Mutating a nanobody against a STAS domain-containing protein

The target was a STAS domain-containing protein from Verrucomicrobiota: MKQNLDITTGTLTVAFPGDVLSTNVDSLRQATFAALESPEIKNSAWMTLRLDLTAAKMVDSAGLNLIVSIIKAVKSRGGSVRATVGNPNVYRTFIFTRLDKQLELAQAA

The starting nanobody, numbered sequentially rather than by an antibody scheme, was: QVQLQESGGGLVQPGGSLRLSCAASGSISSDFVVGWYRQAPGKQRELVAAIYSNGTINYADSVKGRFTISRDNAKNTVYLQMNSLKPEDTAVYYCTALSRAEPTRYWGQGTQVTVSS

All structures and binding effects here were computed, not measured, and would need confirming by experiment.

Round 1 made A50P in the binder's CDR2 loop and P103L in its CDR3. In this variant, the predicted bond with the target was weaker than in the starting nanobody, which stayed as the working design. Neither molecule could be placed reliably on the target, so contacts offered no explanation.

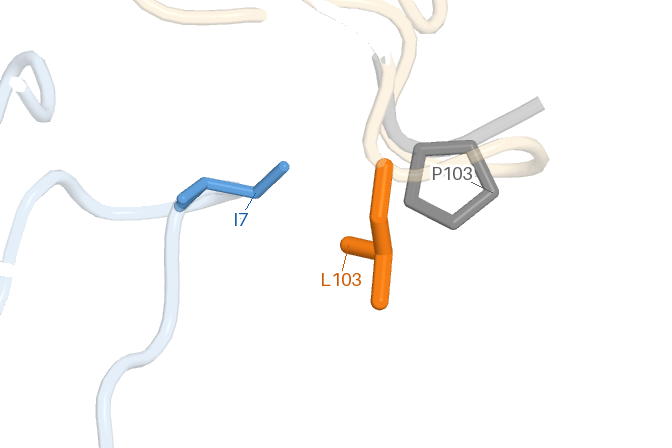
P103L near target I7, with the old binder laid onto the new pose, the old side chain gray, the new one orange and the target blue. Only one of the repeated predictions is pictured each time, with dashes for its possible hydrogen bonds; the description keeps to bonds found in a majority of the models.

Round 2 made T104H in CDR3. After this mutation, the binder was predicted to hold the target more tightly than the working design did, and T104H was carried forward. The complex now had a well-defined arrangement, although H104 itself only grazed target T8. The histidine may have helped by shaping the loop, since so light a contact explained little.

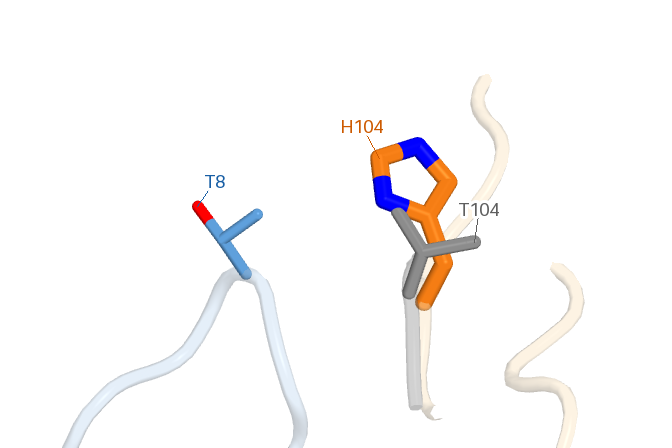
T104H beside target T8.

Round 3 paired A101R with P103R in CDR3. If tested, the pair would be expected to come out behind the working design. A101 had made no lasting contact, while P103 had rested against target T9, and the variant had no dependable placement. Losing the rigid proline may have loosened the loop, but the mutations were not separated.

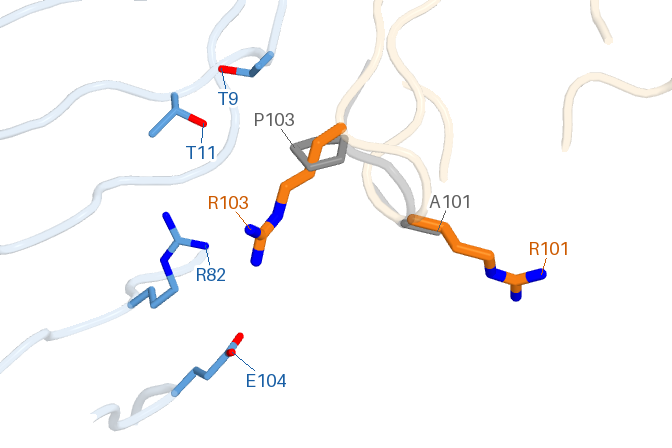
P103R and A101R with target T9, T11, R82 and E104.

Round 4 combined Y52P in CDR2 with R100T in CDR3. The modelled bond was far weaker than in the working design. Y52 had packed against target A45, R77 and G78 and hydrogen-bonded to R77 and the W46 backbone. Binder R100 had lain against target M47 and hydrogen-bonded to the G78 backbone. The shorter replacements probably could not span those distances, and no clear binding mode remained.

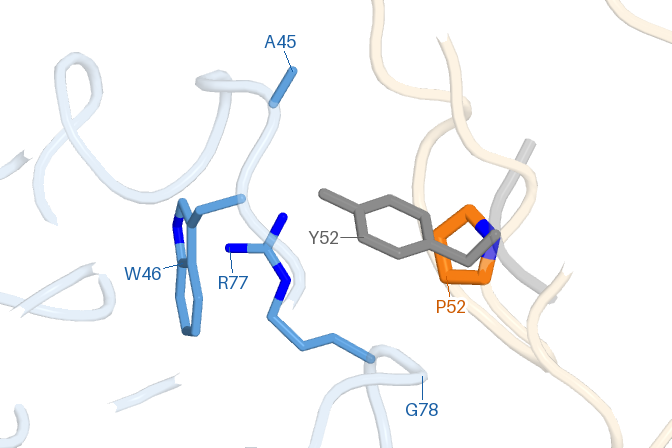
Y52P with target A45, W46, R77 and G78.

Round 5 made Y52V alone. The binder's predicted hold was far looser than the working design's, and its position became uncertain. Valine has neither the broad ring that had covered target A45, R77 and G78 nor a hydroxyl for hydrogen bonding, which suggested that a small hydrophobic group was not enough here.

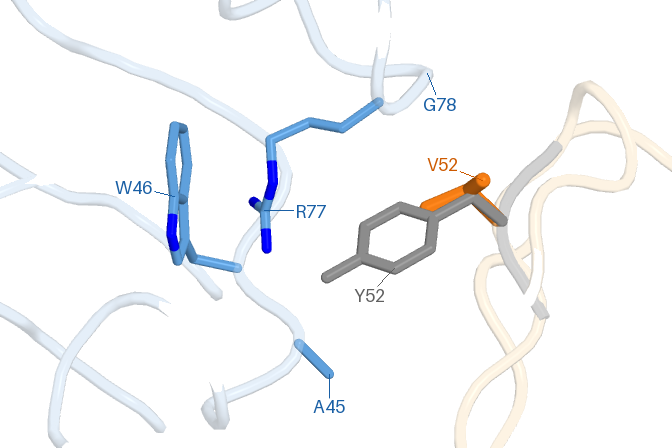
Y52V laid onto the earlier design's pose, with target A45, W46, R77 and G78.

Round 6 tried Y52L. In a test, it would be expected to fall behind the working design, though by less than valine. Again no reliable complex emerged. The longer leucine might have replaced some of the ring's packing, but its side chain could not hydrogen-bond to target W46 or R77.

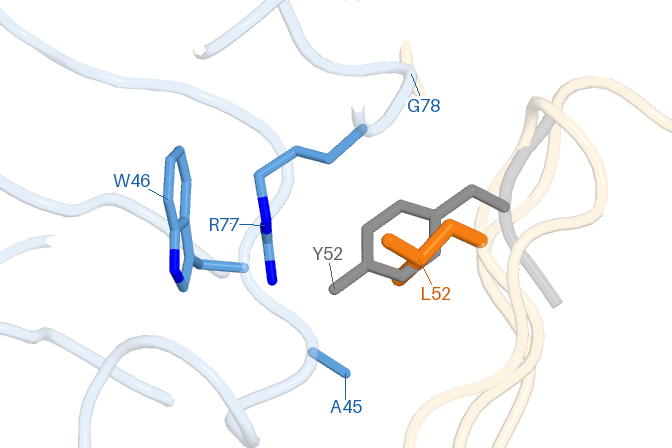
Y52L among target A45, W46, R77 and G78.

Round 7 made L98R in CDR3. In this variant, computed binding was much weaker than in the working design. L98 had packed against target G10 and M47, and with arginine the binder found no settled position. A long, charged side chain was probably hard to accommodate where leucine had made close nonpolar contact.

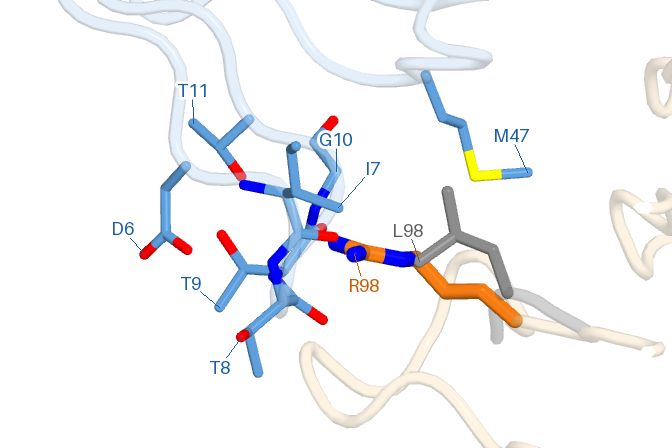
L98R laid onto the earlier design's pose, with target D6 through T11 and M47.

Round 8 combined Y52V with N58Q in CDR2. Afterwards the binder was predicted to hold on far more loosely than the working design. N58 had hydrogen-bonded to the backbone of target K42, but the variant's placement was too uncertain to show whether glutamine did so. The result resembled Y52V alone, with no sign of rescue.

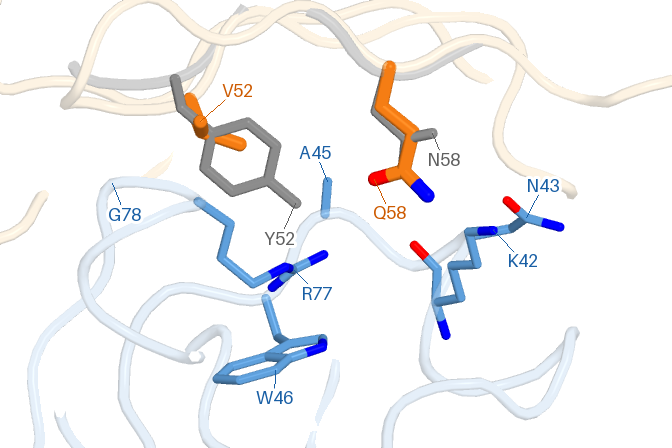
Y52V and N58Q laid onto the earlier design's pose, with target K42, N43, A45, W46, R77 and G78.

Round 9 made N54L in CDR2. If tested, it would be expected to trail the working design by a wide margin. N54 had hydrogen-bonded to the backbone of target S76 and packed against G78. Leucine is similar in size but nonpolar, so loss of that bond may explain why the complex was no longer well defined.

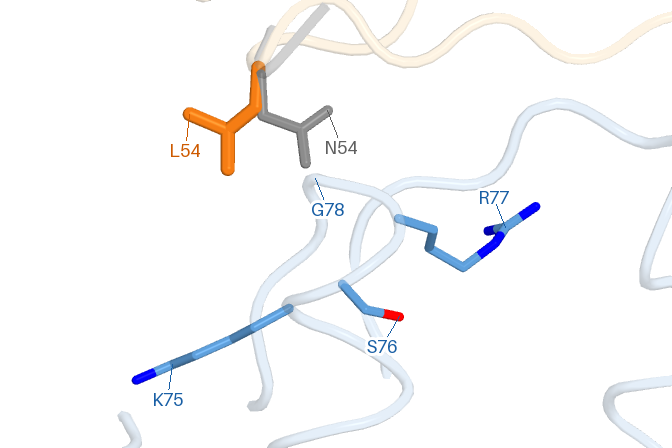
N54L laid onto the earlier design's pose, with target K75, S76, R77 and G78.

Round 10 made D31F and V33T in CDR1. The predicted bond was weaker than in the working design, with no trustworthy placement. D31 had only brushed target M47, whereas V33 had packed against it. Threonine puts a hydroxyl where valine has a methyl, plausibly a poorer partner for methionine, although the bulky phenylalanine could also have been responsible.

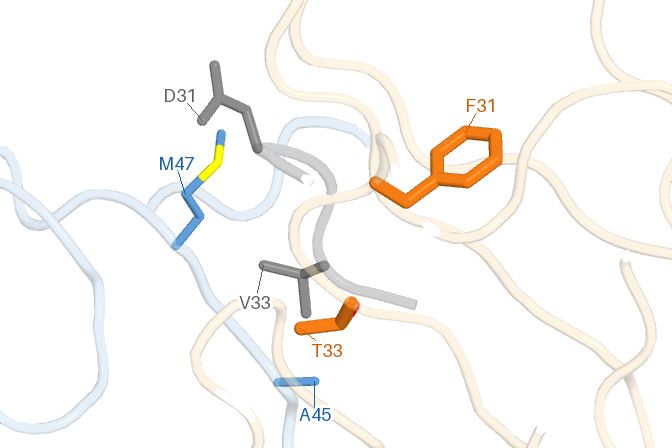
V33T and D31F with target A45 and M47.

Round 11 paired V33W with N54Y. After these mutations, the modelled grip was far looser than the working design's. Large aromatics replaced compact residues that had met target M47, S76 and G78, and the binder lost its defined position. Crowding was a plausible cause at either site.

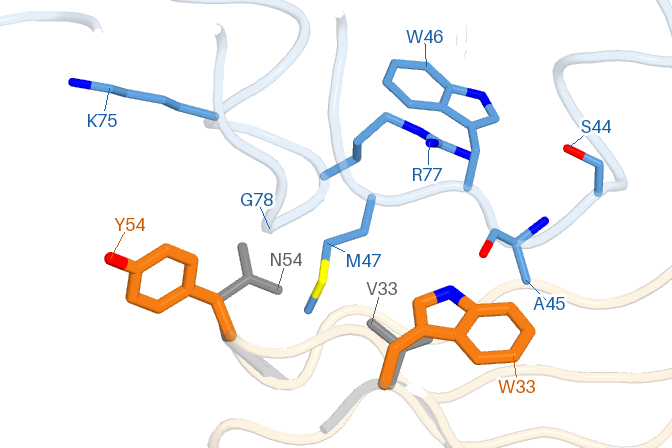
V33W and N54Y laid onto the earlier design's pose, with target S44 through M47, K75, R77 and G78.

Round 12 combined Y52F with P103D. The pair would be expected to come out behind the working design. Phenylalanine kept the ring but lacked the hydroxyl available to target W46 and R77, while aspartate replaced the proline against target T9. With the variant's geometry unresolved, either loss could have mattered.

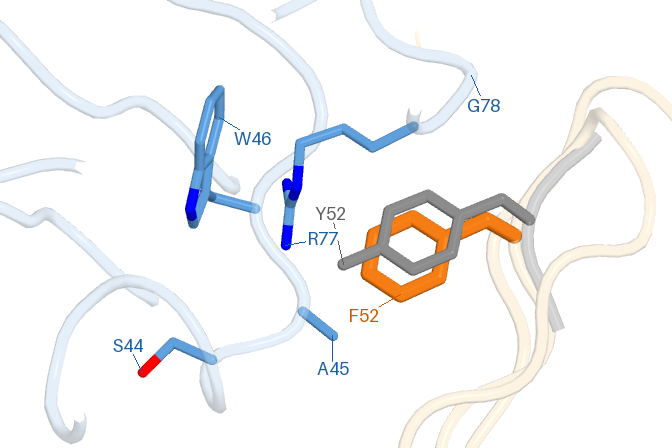
Y52F with target S44, A45, W46, R77 and G78.

Round 13 made N58I in CDR2 and A101R in CDR3. In this variant, the predicted bond was far stronger than in the working design, and both mutations were kept. Position 58 traded its hydrogen bond to the target K42 backbone for light contacts with target K42, S44, A45 and R77. R101, like the alanine, had no persistent partner. Elsewhere, binder L98 gained packing against target W46, and binder N54 lost its packing against target G78. Isoleucine may have let the surfaces settle differently, but these modest changes did not clearly account for the gain, and neither mutation was isolated.

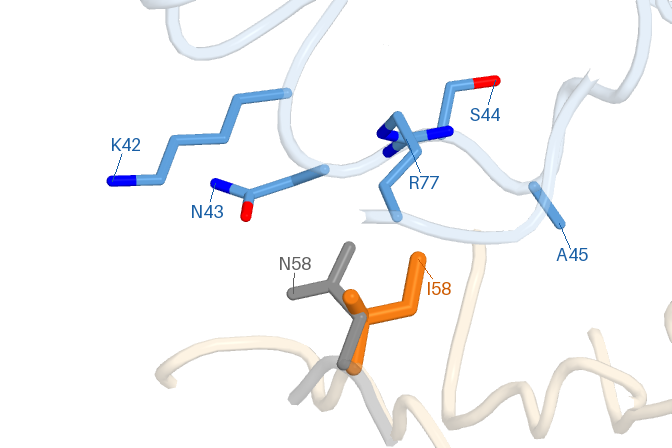
N58I with target K42, N43, S44, A45 and R77.

Round 14 made R105Q in CDR3. The binder was then predicted to hold on far more loosely than the new working design. Glutamine preserved the packing and backbone-to-backbone hydrogen bond with target T8, but lost arginine's hydrogen bonds to the backbones of target I7 and A45. Arginine's length and guanidinium group apparently let it bridge these separate stretches of chain. New packing of binder Y52 against target W46 did not compensate.

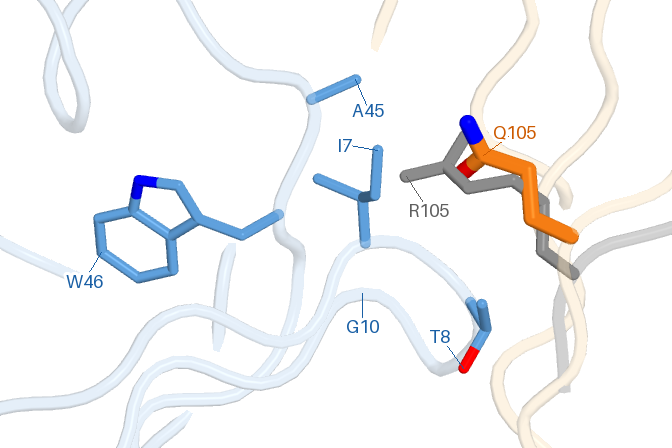
R105Q with target I7, T8, G10, A45 and W46.

Round 15 paired D31R with L98I. If tested, the variant would be expected to rank below the working design. Position 31 still only skimmed target M47. I98 kept contact with target G10 and W46 but lost M47, while binder N54 regained packing against target G78. Isoleucine's different branching may have fitted less well, though the charge reversal at 31 could not be excluded.

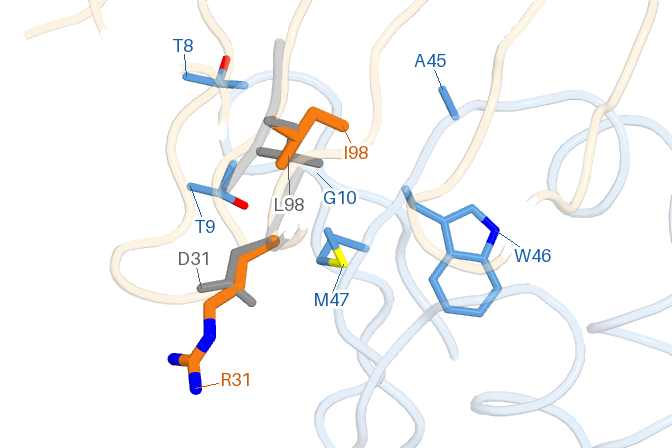
L98I and D31R with target T8, T9, G10, A45, W46 and M47.

Round 16 made V33W alone. Its computed bond with the target was far weaker than the working design's, and it could not be positioned with any certainty. Valine had fitted against target M47, where tryptophan was probably too large. This time the loss was attributable to V33W without N54Y.

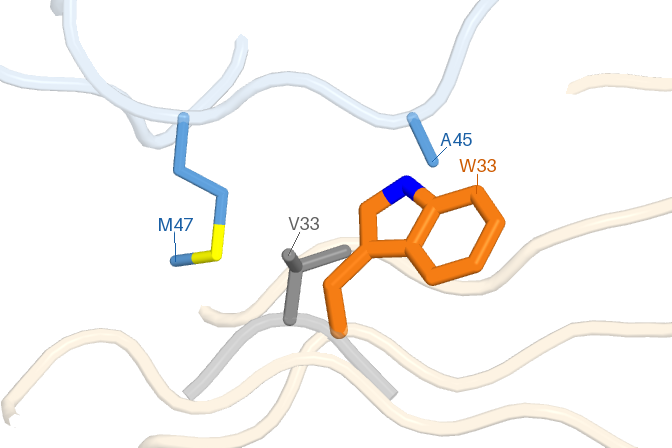
V33W with target A45 and M47.

Round 17 made S53G and Y59N in CDR2. After these mutations, the binder was predicted to hold on more tightly than the working design, and both were carried forward. Position 53 had no consistent contact before or after, and Y59N removed a faint touch on target N43. The contacts did not explain the gain; an altered loop shape was one possibility.

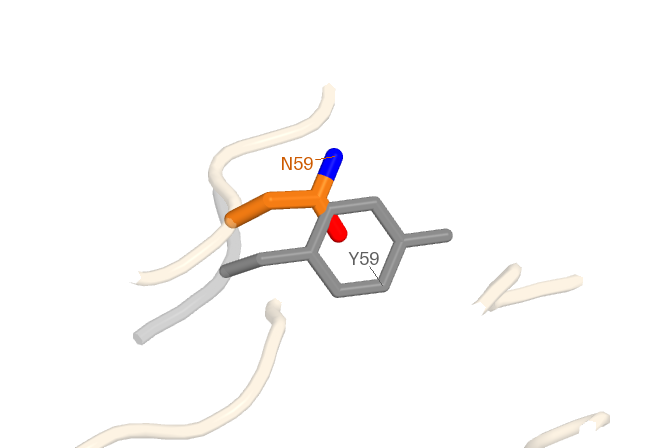
Y59N, with no target residue near enough to be drawn.

Round 18 combined L98I with E102L in CDR3. The pair would be expected to come out about level with the working design, and it was not adopted. Here I98 kept target G10 and M47 but lost W46, while position 102 stayed without a regular partner. Isoleucine therefore seemed tolerable in this setting, unless E102L offset a cost.

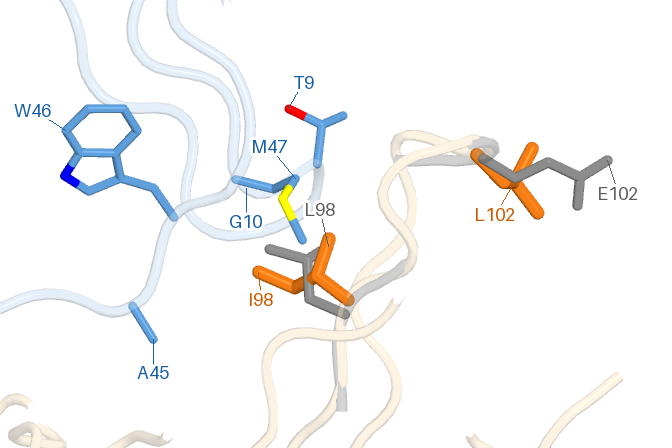
L98I and E102L with target T9, G10, A45, W46 and M47.

Round 19 made T56P in CDR2 and R100K in CDR3. In this variant, the predicted bond was far weaker than in the working design. P56 still packed against target R77 but lost threonine's hydrogen bond to the S76 backbone. K100 still lay against target M47 but lost arginine's hydrogen bond to the G78 backbone. Because packing and charge survived, the missing bonds were a likely cause, though their shares were unknown and proline might also have strained the loop.

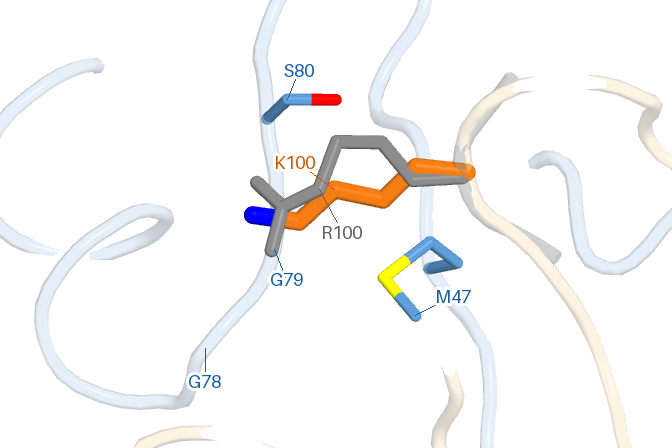
R100K with target M47, G78, G79 and S80.

The best design was that of round 17, carrying S53G, N58I, Y59N, A101R and T104H, and it was predicted to bind far better than the start: QVQLQESGGGLVQPGGSLRLSCAASGSISSDFVVGWYRQAPGKQRELVAAIYGNGTIINADSVKGRFTISRDNAKNTVYLQMNSLKPEDTAVYYCTALSRREPHRYWGQGTQVTVSS

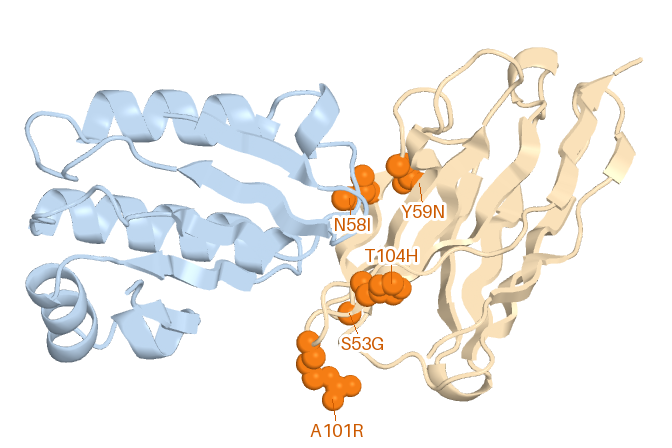
The whole final complex, with the target pale blue, the binder pale orange and the side chains that differ from the start as orange spheres.

The predictions favored a binder that packed around target M47 and hydrogen-bonded to exposed target backbone. For packing, they favored a compact valine at binder position 33 and an aliphatic residue at 98, where leucine met target G10, W46 and M47. Binder P103 rested on target T9. From the framework, L47 lay against target N43 and S44, and Y37 bonded to the target A45 backbone, though neither was varied.

For hydrogen bonding, they favored tyrosine at binder position 52 against target W46 and R77, asparagine at 54 for target S76, and arginine at 105 bridging target I7 and A45. Threonine at 56 and arginine at 100, bonding to target S76 and G78 respectively, were supported only by paired mutations. The predicted gains came from positions with little direct contact: H104, I58 with R101, and G53 with N59. The predictions thus favored varying the margins while avoiding bulk at 33, a positive charge at 98, aliphatic replacements at 52 or 54, and a shorter, neutral side chain at 105.